The target is a bacterial anti-sigma factor antagonist.

Target sequence: MLVEKRGEVTILAPRHRVDTNNSPEVEKVIQENIGGGEARLVLDFAQVDYVSSAGLRVLLKTAKQIKVGGGRLALCGLNEQIKEVMEVSGFMNILDCYDNLDSSIGAIS

Starting nanobody, numbered sequentially along the chain: QVQLQESGGGLVQAGGSLRLSCAASGTLDDLIGMGWYRQAPGKERELVASIFINGNTNYADSVKGRFTISRDNAKNTVYLQMNSLKPEDTAVYYCAVLMLGRSSSSFAAHYWGQGTQVTVSS

In silico complex, binder last:
Amino acid sequence: MLVEKRGEVTILAPRHRVDTNNSPEVEKVIQENIGGGEARLVLDFAQVDYVSSAGLRVLLKTAKQIKVGGGRLALCGLNEQIKEVMEVSGFMNILDCYDNLDSSIGAIS
Amino acid sequence: QVQLQESGGGLVQAGGSLRLSCAASGTLDDLIGMGWYRQAPGKERELVASIFINGNTNYADSVKGRFTISRDNAKNTVYLQMNSLKPEDTAVYYCAVLMLGRSSSSFAAHYWGQGTQVTVSS
């Protein structure tokens, strides 16, 4: 998983899948990078082709933690299949999603 | 494992107000949102209002400006303030919670209360 910083914004880019097998590692990397403050986090899904319910649970926990800390969370680069999953699960009501990385950074800077 | 306790329904004249309450208990770690649906005789159950864990709200067009959903985070309780009630608001009102599912074939599921009758007379 790629980790990048642009100013105050941390960018995490998982690859291939966020499922039962690798969701614990994705969560660990998120925890290591959001710190103890007003985190500004982008999750870049441009290289992700599948998200399971285990992956959605990691996103839910991350959204809650960042909200409690007063930070901002954005997602970008979702493919059409993942967008549909998030829409039918209600996640589009609690997540800020953008077409690309630059748009998401601009929104939460 | 999630329990919902609804209250606040009743009979009211058109133009009046009611406030519905729904307290949720049990395991709520996977909660996405809470809300109210309603079903009038001979009609399908429809969304009235939802409030999500981040505070975002949704309203049916027919109730915008008249109904307000709110949440007491400390008590896991959602309220529906219903003002300027009309006879067409007459229905059974159901509290609902939307929970993240545990399988790949079901990403989310609703859990329903028993319902409370709201009757608006002209």
């Amino acid at each position: 998983m790629l980790v990048e910083k642009r100013g105050e914004v941390t960018i995490l880019a998982p690859r291939h899948r966020v499922d039962t097998n690798n969701s614990p590692e994705v969560e660990k990397v998120i925890q290591e990078n959001i710190g103890g403050g007003e985190a500004r986090l982008v999750l870049d899904f441009a290289q992700v082709d599948y998200v399971s319910s285990a992956g959605l649970r990691v996103l839910l926990k991350t959204a809650k933690q960042i909200k409690v800390g007063g930070g901002r969370l954005a997602l970008c680069g979702l493919n059409e299949q993942i967008k549909e999953v998030m829409e039918v699960s209600g996640f589009m009501n609690i997540l800020d999603c953008y077409d690309n990385l630059d748009s998401s950074i601009g929104a939460i800077s | 494992q999630v329990q919902l306790q609804e209250s606040g329904g009743g009979l009211v004249q058109a133009g009046g107000s009611l406030r519905l309450s729904c307290a949720a208990s049990g395991t709520l770690d996977d909660l996405i949102g809470m809300g109210w649906y309603r079903q009038a005789p001979g009609k399908e159950r429809e969304l009235v209002a939802s409030i999500f864990i981040n505070g975002n709200t949704n309203y049916a067009d027919s109730v915008k400006g008249r109904f307000t959903i709110s949440r007491d985070n400390a008590k896991n309780t959602v309220y529906l303030q219903m003002n300027s009630l009309k006879p067409e608001d007459t229905a059974v009102y159901y509290c609902a919670v939307l929970m993240l599912g545990r399988s790949s074939s079901s990403f989310a599921a609703h859990y329903w209360g028993q319902g409370t009758q709201v009757t608006v007379s002209s």

All structures and binding outcomes described here are computed predictions, not measurements.

## Mutant 1: positions 52 and 54

Relative to the starting nanobody, the first baseline, mutating F to Y at position 52 and N to S at position 54 makes the predicted interaction weaker. In the baseline, these CDR2 residues lie against target I94, and binder N54 hydrogen-bonds to target K67 and N93. The mutant docks differently, with binder Y52 and S54 bonding instead to the backbone of target V88 and S89. The new bonds apparently do not repay the loss of the old arrangement.

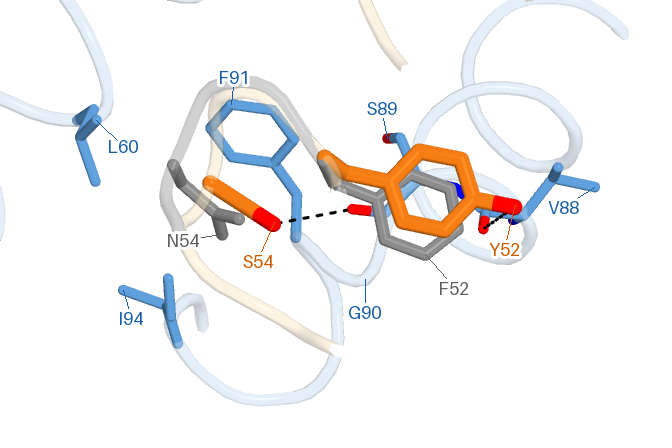
N to S at position 54 and F to Y at position 52 near target V88, S89 and F91, with the old binder laid onto the new pose (old side chains gray, new orange, target blue). Each close-up shows one of several predicted models, with close polar atoms joined by dashes; the description keeps to bonds found in a majority of the models.

## Mutant 2: positions 28, 29 and 108

Mutating L to R at position 28, D to E at position 29 and A to T at position 108 sharply lowers predicted affinity. In the baseline, binder L28 grazes target K64, the backbone of binder D29 bonds to that lysine, and binder A108 rests on target S89. The mutant cannot be placed reliably, so contacts do not identify the cause.

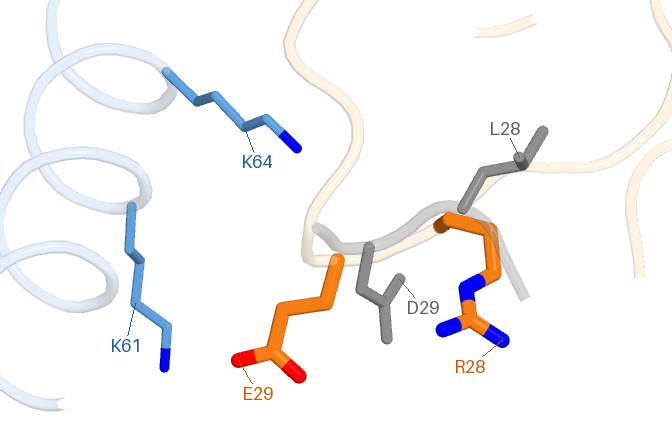
D to E at position 29 and L to R at position 28, near target K61 and K64.

## Mutant 3: positions 29, 58 and 100

With D to E at position 29, N to G at position 58 and L to Y at position 100, the nanobody is predicted to be a poorer binder. Binder E29 keeps the bond to target K64, and position 58 has no lasting contact. Binder L100 sits against target L56, R57 and F91, and the larger tyrosine also reaches target S53 and S89. New contacts form along target V88 to G90, but binder N54 loses its bond to target N93. A broader contact need not be a better fit.

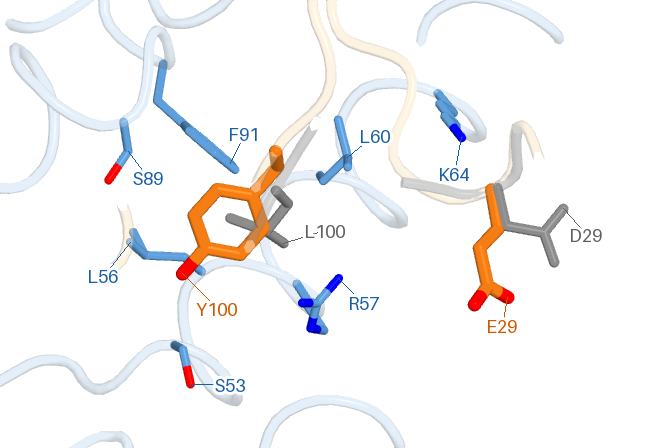
L to Y at position 100 and D to E at position 29, with target L56, R57, K64 and F91.

## Mutant 4: positions 54 and 102

Mutating N to I at position 54 and R to K at position 102 makes the modelled interaction much weaker, and no dependable pose emerges. Isoleucine cannot reproduce the side-chain hydrogen bond from binder N54 to the backbone of target N93. That loss is a plausible cause, although the mutation of binder R102, which only brushes target S53 and R57, may contribute.

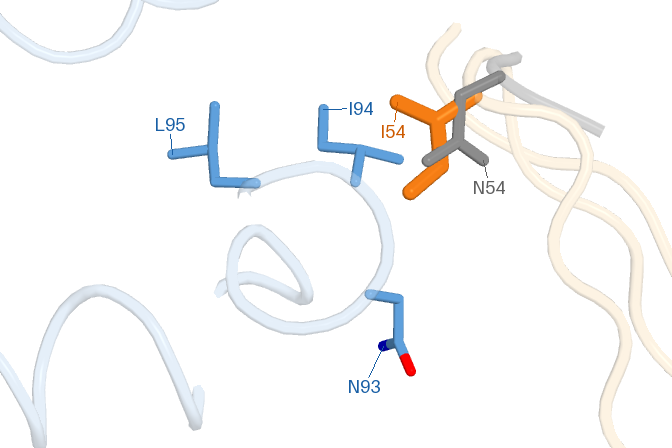
N to I at position 54, laid onto the baseline pose beside target N93 and I94.

## Mutant 5: positions 107 and 108

Mutating F to Y at position 107 and A to V at position 108 greatly lowers computed affinity. In the baseline CDR3, F107 covers target S52, S53, L56 and V85, while binder A108 meets target S89. Enlarging both neighbours may crowd this surface, but the mutant's placement is too uncertain to tell.

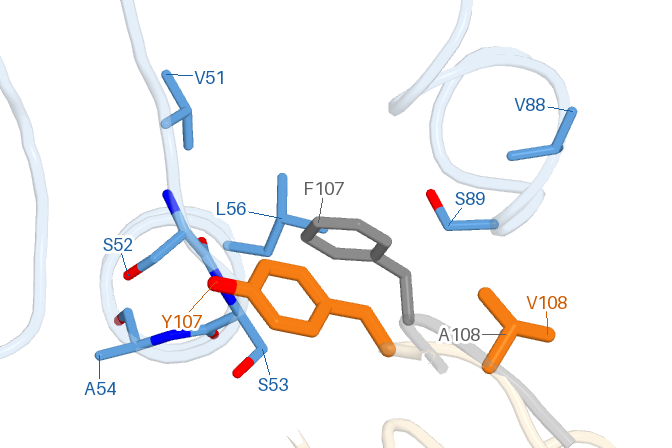
F to Y at position 107 and A to V at position 108, laid onto the baseline pose near target L56 and S89.

## Mutant 6: positions 98, 102 and 103

Mutating L to Y at position 98, R to K at position 102 and S to F at position 103 is expected to give a far poorer binder. The original residues are peripheral: binder L98 skims target S89 and G90, and the other two skim target S53. The new aromatic rings might disturb the shape of CDR3, though no reliable complex is available to show it.

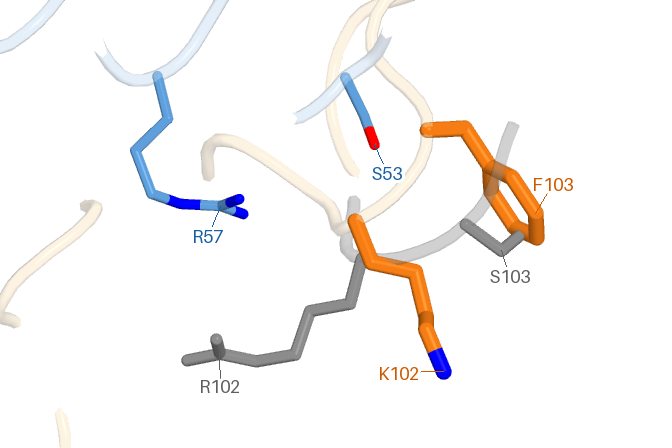
S to F at position 103 and R to K at position 102, laid onto the baseline pose near target S53 and R57.

## Mutant 7: positions 28, 58 and 98

Mutating L to A at position 28, N to S at position 58 and L to D at position 98 makes the predicted interaction far weaker and leaves the docking unresolved. None of the original residues touches the target more than lightly, so lost contacts explain little. A charge in place of binder L98 could unsettle the base of CDR3.

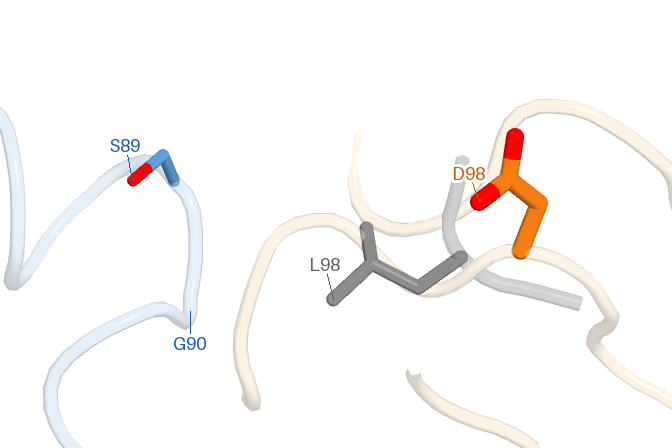
L to D at position 98, laid onto the baseline pose beside target S89 and G90.

## Mutant 8: positions 52, 102 and 107

Mutating F to Y at position 52, R to E at position 102 and F to Y at position 107 raises predicted affinity. Binder Y52 keeps its ring against target N93 and I94 and adds a hydrogen bond to N93. Binder Y107 retains target S52, L56 and V85, exchanging S53 for V88. Binder E102 only grazes target R57, but replacing a positive charge with a negative one there probably relieves repulsion. The mutations share the credit, and this mutant becomes the baseline.

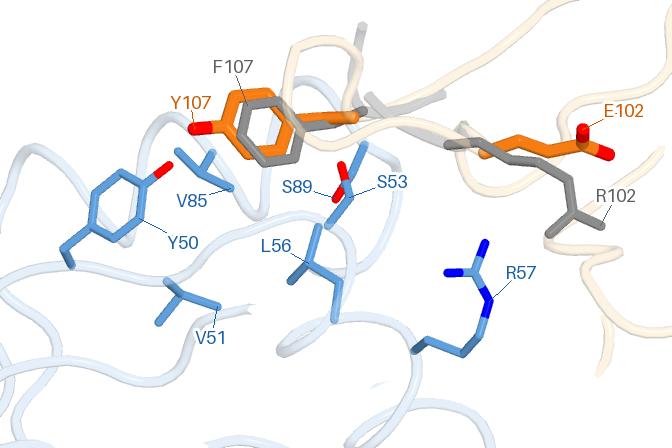
F to Y at position 107 and R to E at position 102, with target L56, R57 and V85.

## Mutant 9: positions 30, 52 and 53

With D to W at position 30, Y to N at position 52 and I to Y at position 53, the nanobody is modelled as a poorer binder. Binder W30 lies against target R57 and K61 but cannot form the aspartate's salt bridge to R57. Binder N52 keeps target I94 and loses N93, while binder Y53 adds contact with target L60. The extra packing seems not to make up for the polar interactions given up.

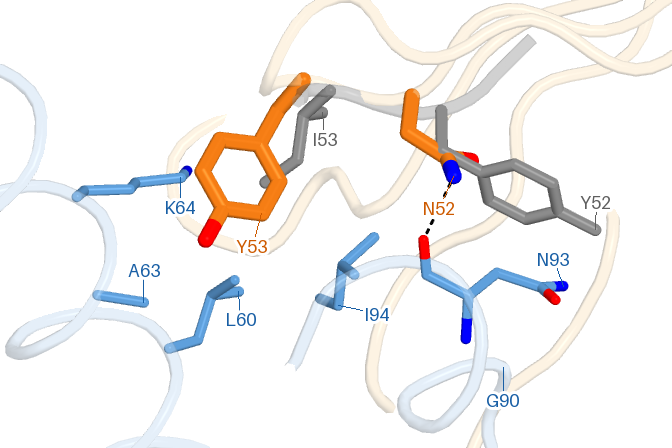
I to Y at position 53 and Y to N at position 52, with target L60, K64, N93 and I94.

## Mutant 10: positions 54 and 107

Mutating N to S at position 54 and Y to L at position 107 makes the predicted interaction neither stronger nor weaker, and the baseline stays. Binder S54 still bonds to the backbone of target N93, and trades a bond to target I94 for one to K67. Binder L107 still covers target L56 and V85, which suggests that this patch needs a hydrophobic partner but not necessarily a ring.

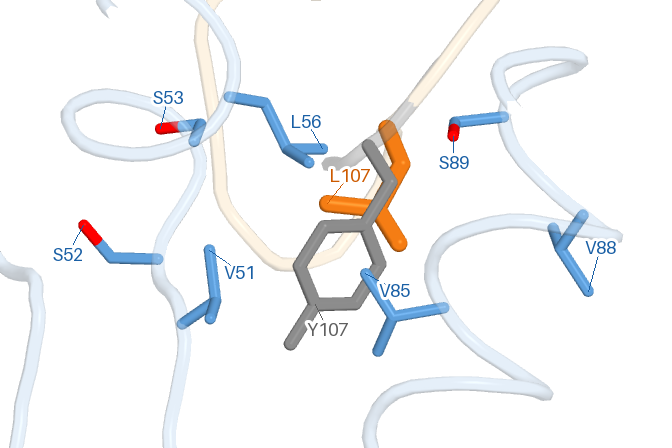
Y to L at position 107, with target S53, L56 and V85.

## Mutant 11: positions 58, 101 and 107

Mutating N to S at position 58, G to Y at position 101 and Y to F at position 107 lowers computed affinity. Binder F107 keeps the hydrophobic patch and gains a backbone bond to target S89, while position 58 loses a faint contact with target N93. The backbone bonds from binder G101 to target R57 and from binder S103 to target S53 disappear. A bulky residue in place of glycine may bend the loop away.

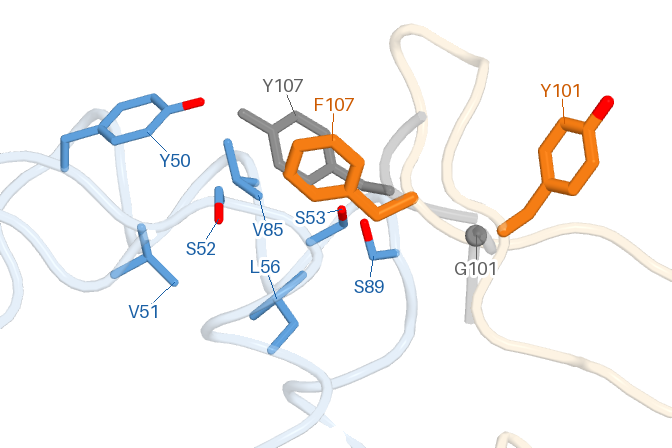
Y to F at position 107 and G to Y at position 101, with target S53, L56, V85 and S89.

## Mutant 12: positions 100 and 104

Mutating L to R at position 100 and S to D at position 104 is predicted to give a much poorer binder, with no trustworthy docking. Binder S104 only skims target Y50 and S53, whereas binder L100 nestles among target L56, R57 and F91. Arginine would bring a positive charge to a hydrophobic site beside another arginine, a likely cause that this pair does not isolate.

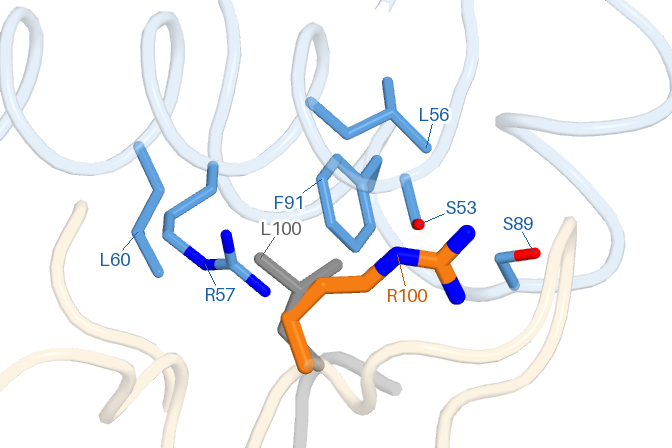
L to R at position 100, with target L56, R57 and F91.

## Mutant 13: positions 30 and 106

Mutating D to V at position 30 and S to D at position 106 leaves the modelled interaction about as strong as before, and neither is kept. Binder V30 replaces the salt bridge to target R57 with packing, and binder D106 makes no lasting contact. Binder Y107 gains a bond to the backbone of target V51 as binder A108 leaves target S89. These gains and losses may cancel.

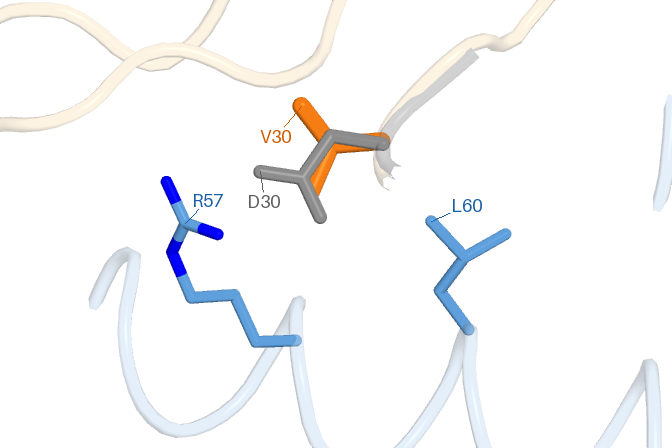
D to V at position 30, with target R57 and L60.

## Mutant 14: positions 54 and 56

Mutating N to S at position 54 and N to K at position 56 raises predicted affinity. As in mutant 10, binder S54 rests on target I94 and bonds to target K67 and the N93 backbone. Where binder N56 bonds to that backbone, K56 bonds to target N93 itself and lies against it, as lysine's long chain allows. Because S54 also appears in a neutral mutant, the lysine may matter more, but it is not tested alone. Both mutations join the baseline.

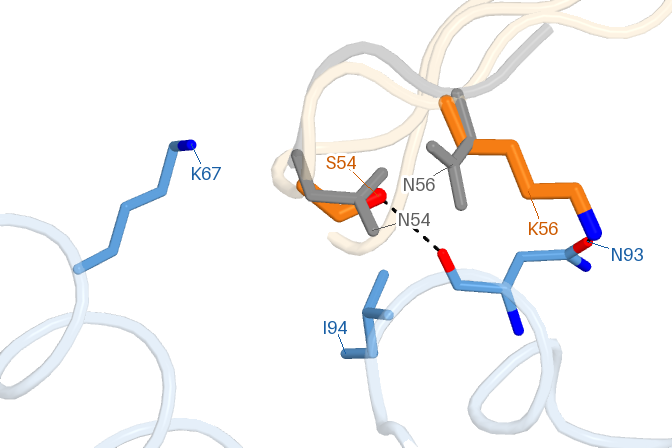
N to S at position 54 and N to K at position 56, with target K67, N93 and I94.

## Mutant 15: positions 103, 106 and 108

With S to D at position 103, S to R at position 106 and A to V at position 108, the nanobody is expected to be a poorer binder. Binder D103 turns a light touch on target S53 into a backbone bond, R106 stays free, and V108 keeps target S89. Binder Y107 gains a bond to target V51, while binder S54 loses its bond to target K67. These contacts do not clearly explain the decline.

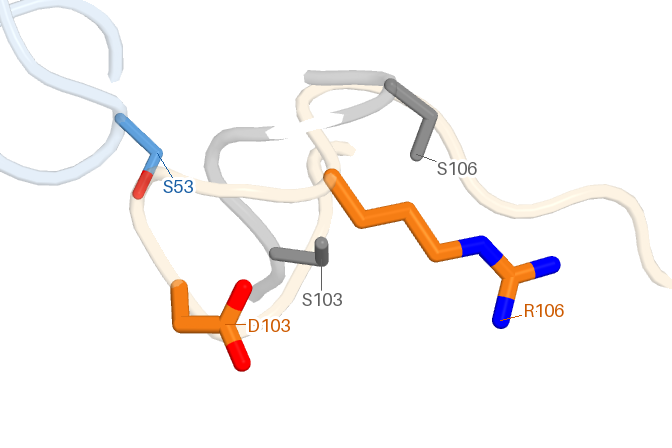
S to D at position 103 and S to R at position 106, with target S53.

## Mutant 16: positions 101, 104 and 108

Mutating G to S at position 101, S to P at position 104 and A to V at position 108 makes the computed interaction neither stronger nor weaker, so the baseline stands. Binder S101 forms a backbone bond to target R57, which glycine only grazes in this baseline. Binder P104 loses a slight contact with target S53, V108 remains on target S89, and binder Y107 gains a bond to target V51.

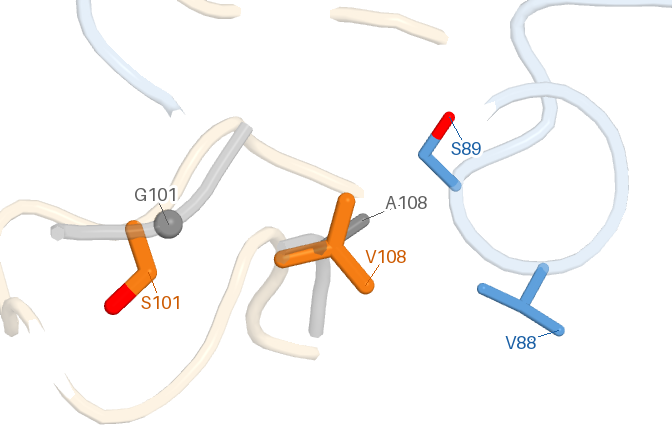
G to S at position 101 and A to V at position 108, with target V88 and S89.

## Mutant 17: positions 106, 108 and 110

Mutating S to R at position 106, A to V at position 108 and H to Y at position 110 greatly lowers predicted affinity. Binder V108 still meets target S89, and the other two positions have no stable contact before or after. Yet the nanobody shifts, and its I32 leaves target I94. The effect is probably indirect, perhaps through the shape of CDR3.

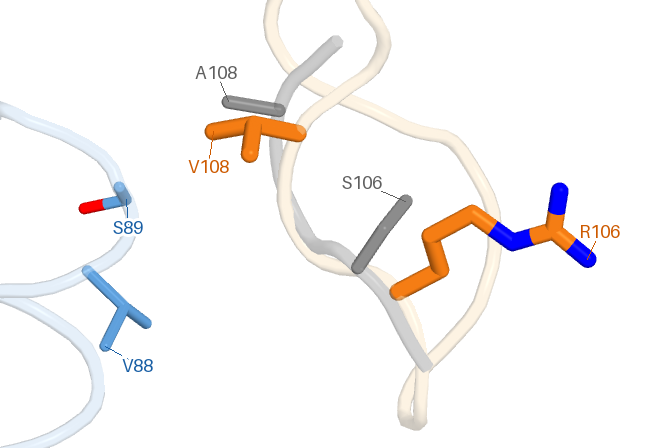
A to V at position 108 and S to R at position 106, with target V88 and S89.

## Mutant 18: positions 54 and 98

Mutating S to P at position 54 and L to V at position 98 is predicted to give a far poorer binder. Binder P54 touches target A63, K64, K67 and I94 but, lacking a hydroxyl and a backbone NH, makes none of serine's hydrogen bonds. Although binder K56 gains a backbone bond to target N93, Y52 loses its bond there, and binder I53 leaves target K64 and I94. Proline probably distorts CDR2, while binder V98 loses only a marginal contact.

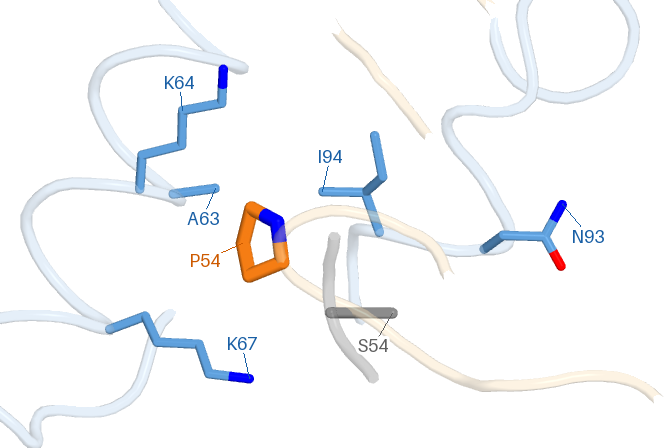
S to P at position 54, with target A63, K64, K67, N93 and I94.

## Mutant 19: positions 104 and 108

Mutating S to P at position 104 and A to V at position 108 makes the predicted interaction weaker. Contacts say little: binder P104 loses a light touch on target S53, and V108 stays on target S89. The neutral mutant 16 differs only by its serine at position 101, so that residue appears to offset this pair's cost, possibly through its bond to target R57.

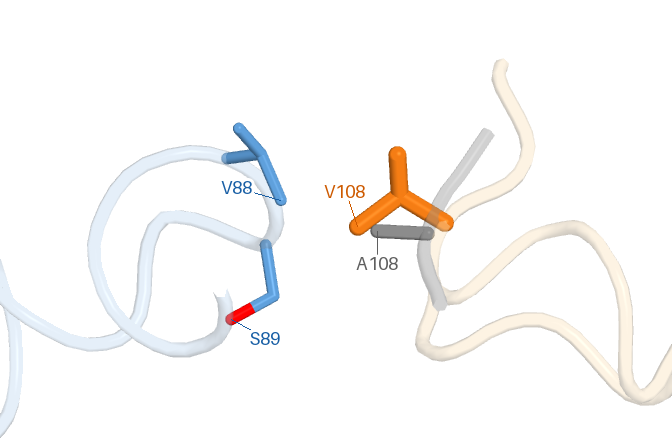
A to V at position 108, with target V88 and S89.

## What the target wants

The best design is mutant 14, which is predicted to bind far better than the start, with moderate confidence in its interface. It carries Y52, E102 and Y107 from mutant 8, together with S54 and K56.

Final sequence: QVQLQESGGGLVQAGGSLRLSCAASGTLDDLIGMGWYRQAPGKERELVASIYISGKTNYADSVKGRFTISRDNAKNTVYLQMNSLKPEDTAVYYCAVLMLGESSSSYAAHYWGQGTQVTVSS

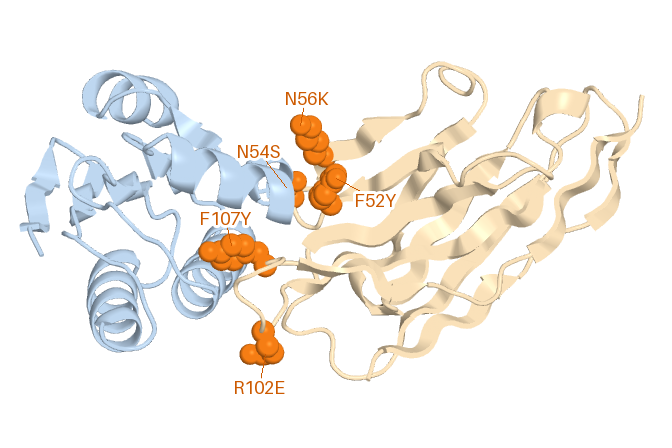
The final complex, with the target pale blue, the binder pale orange and side chains that differ from the start as orange spheres.

The predictions favor hydrophobic side chains over target L56, V85, F91 and I94, supplied by binder I32, I53, L100 and Y107, with leucine apparently acceptable at position 107. Around target N93 they favor hydrogen-bonding partners in CDR2: tyrosine at position 52, a small polar residue at 54 and lysine at 56. Target R57 suits acidic neighbours and forms salt bridges with binder D30 and E102 in the final model, although the D30 bridge seems replaceable by packing. The backbone of binder D29 holds target K64.

Because the mutations come in groups, the warnings are less certain. The predictions disfavor mutants with isoleucine or proline at binder position 54, arginine or tyrosine at 100, a bulky residue at 101, or a replacement for L98. They also favor keeping the small binder A108 against target S89, since no mutant with a branched residue there improves on its baseline.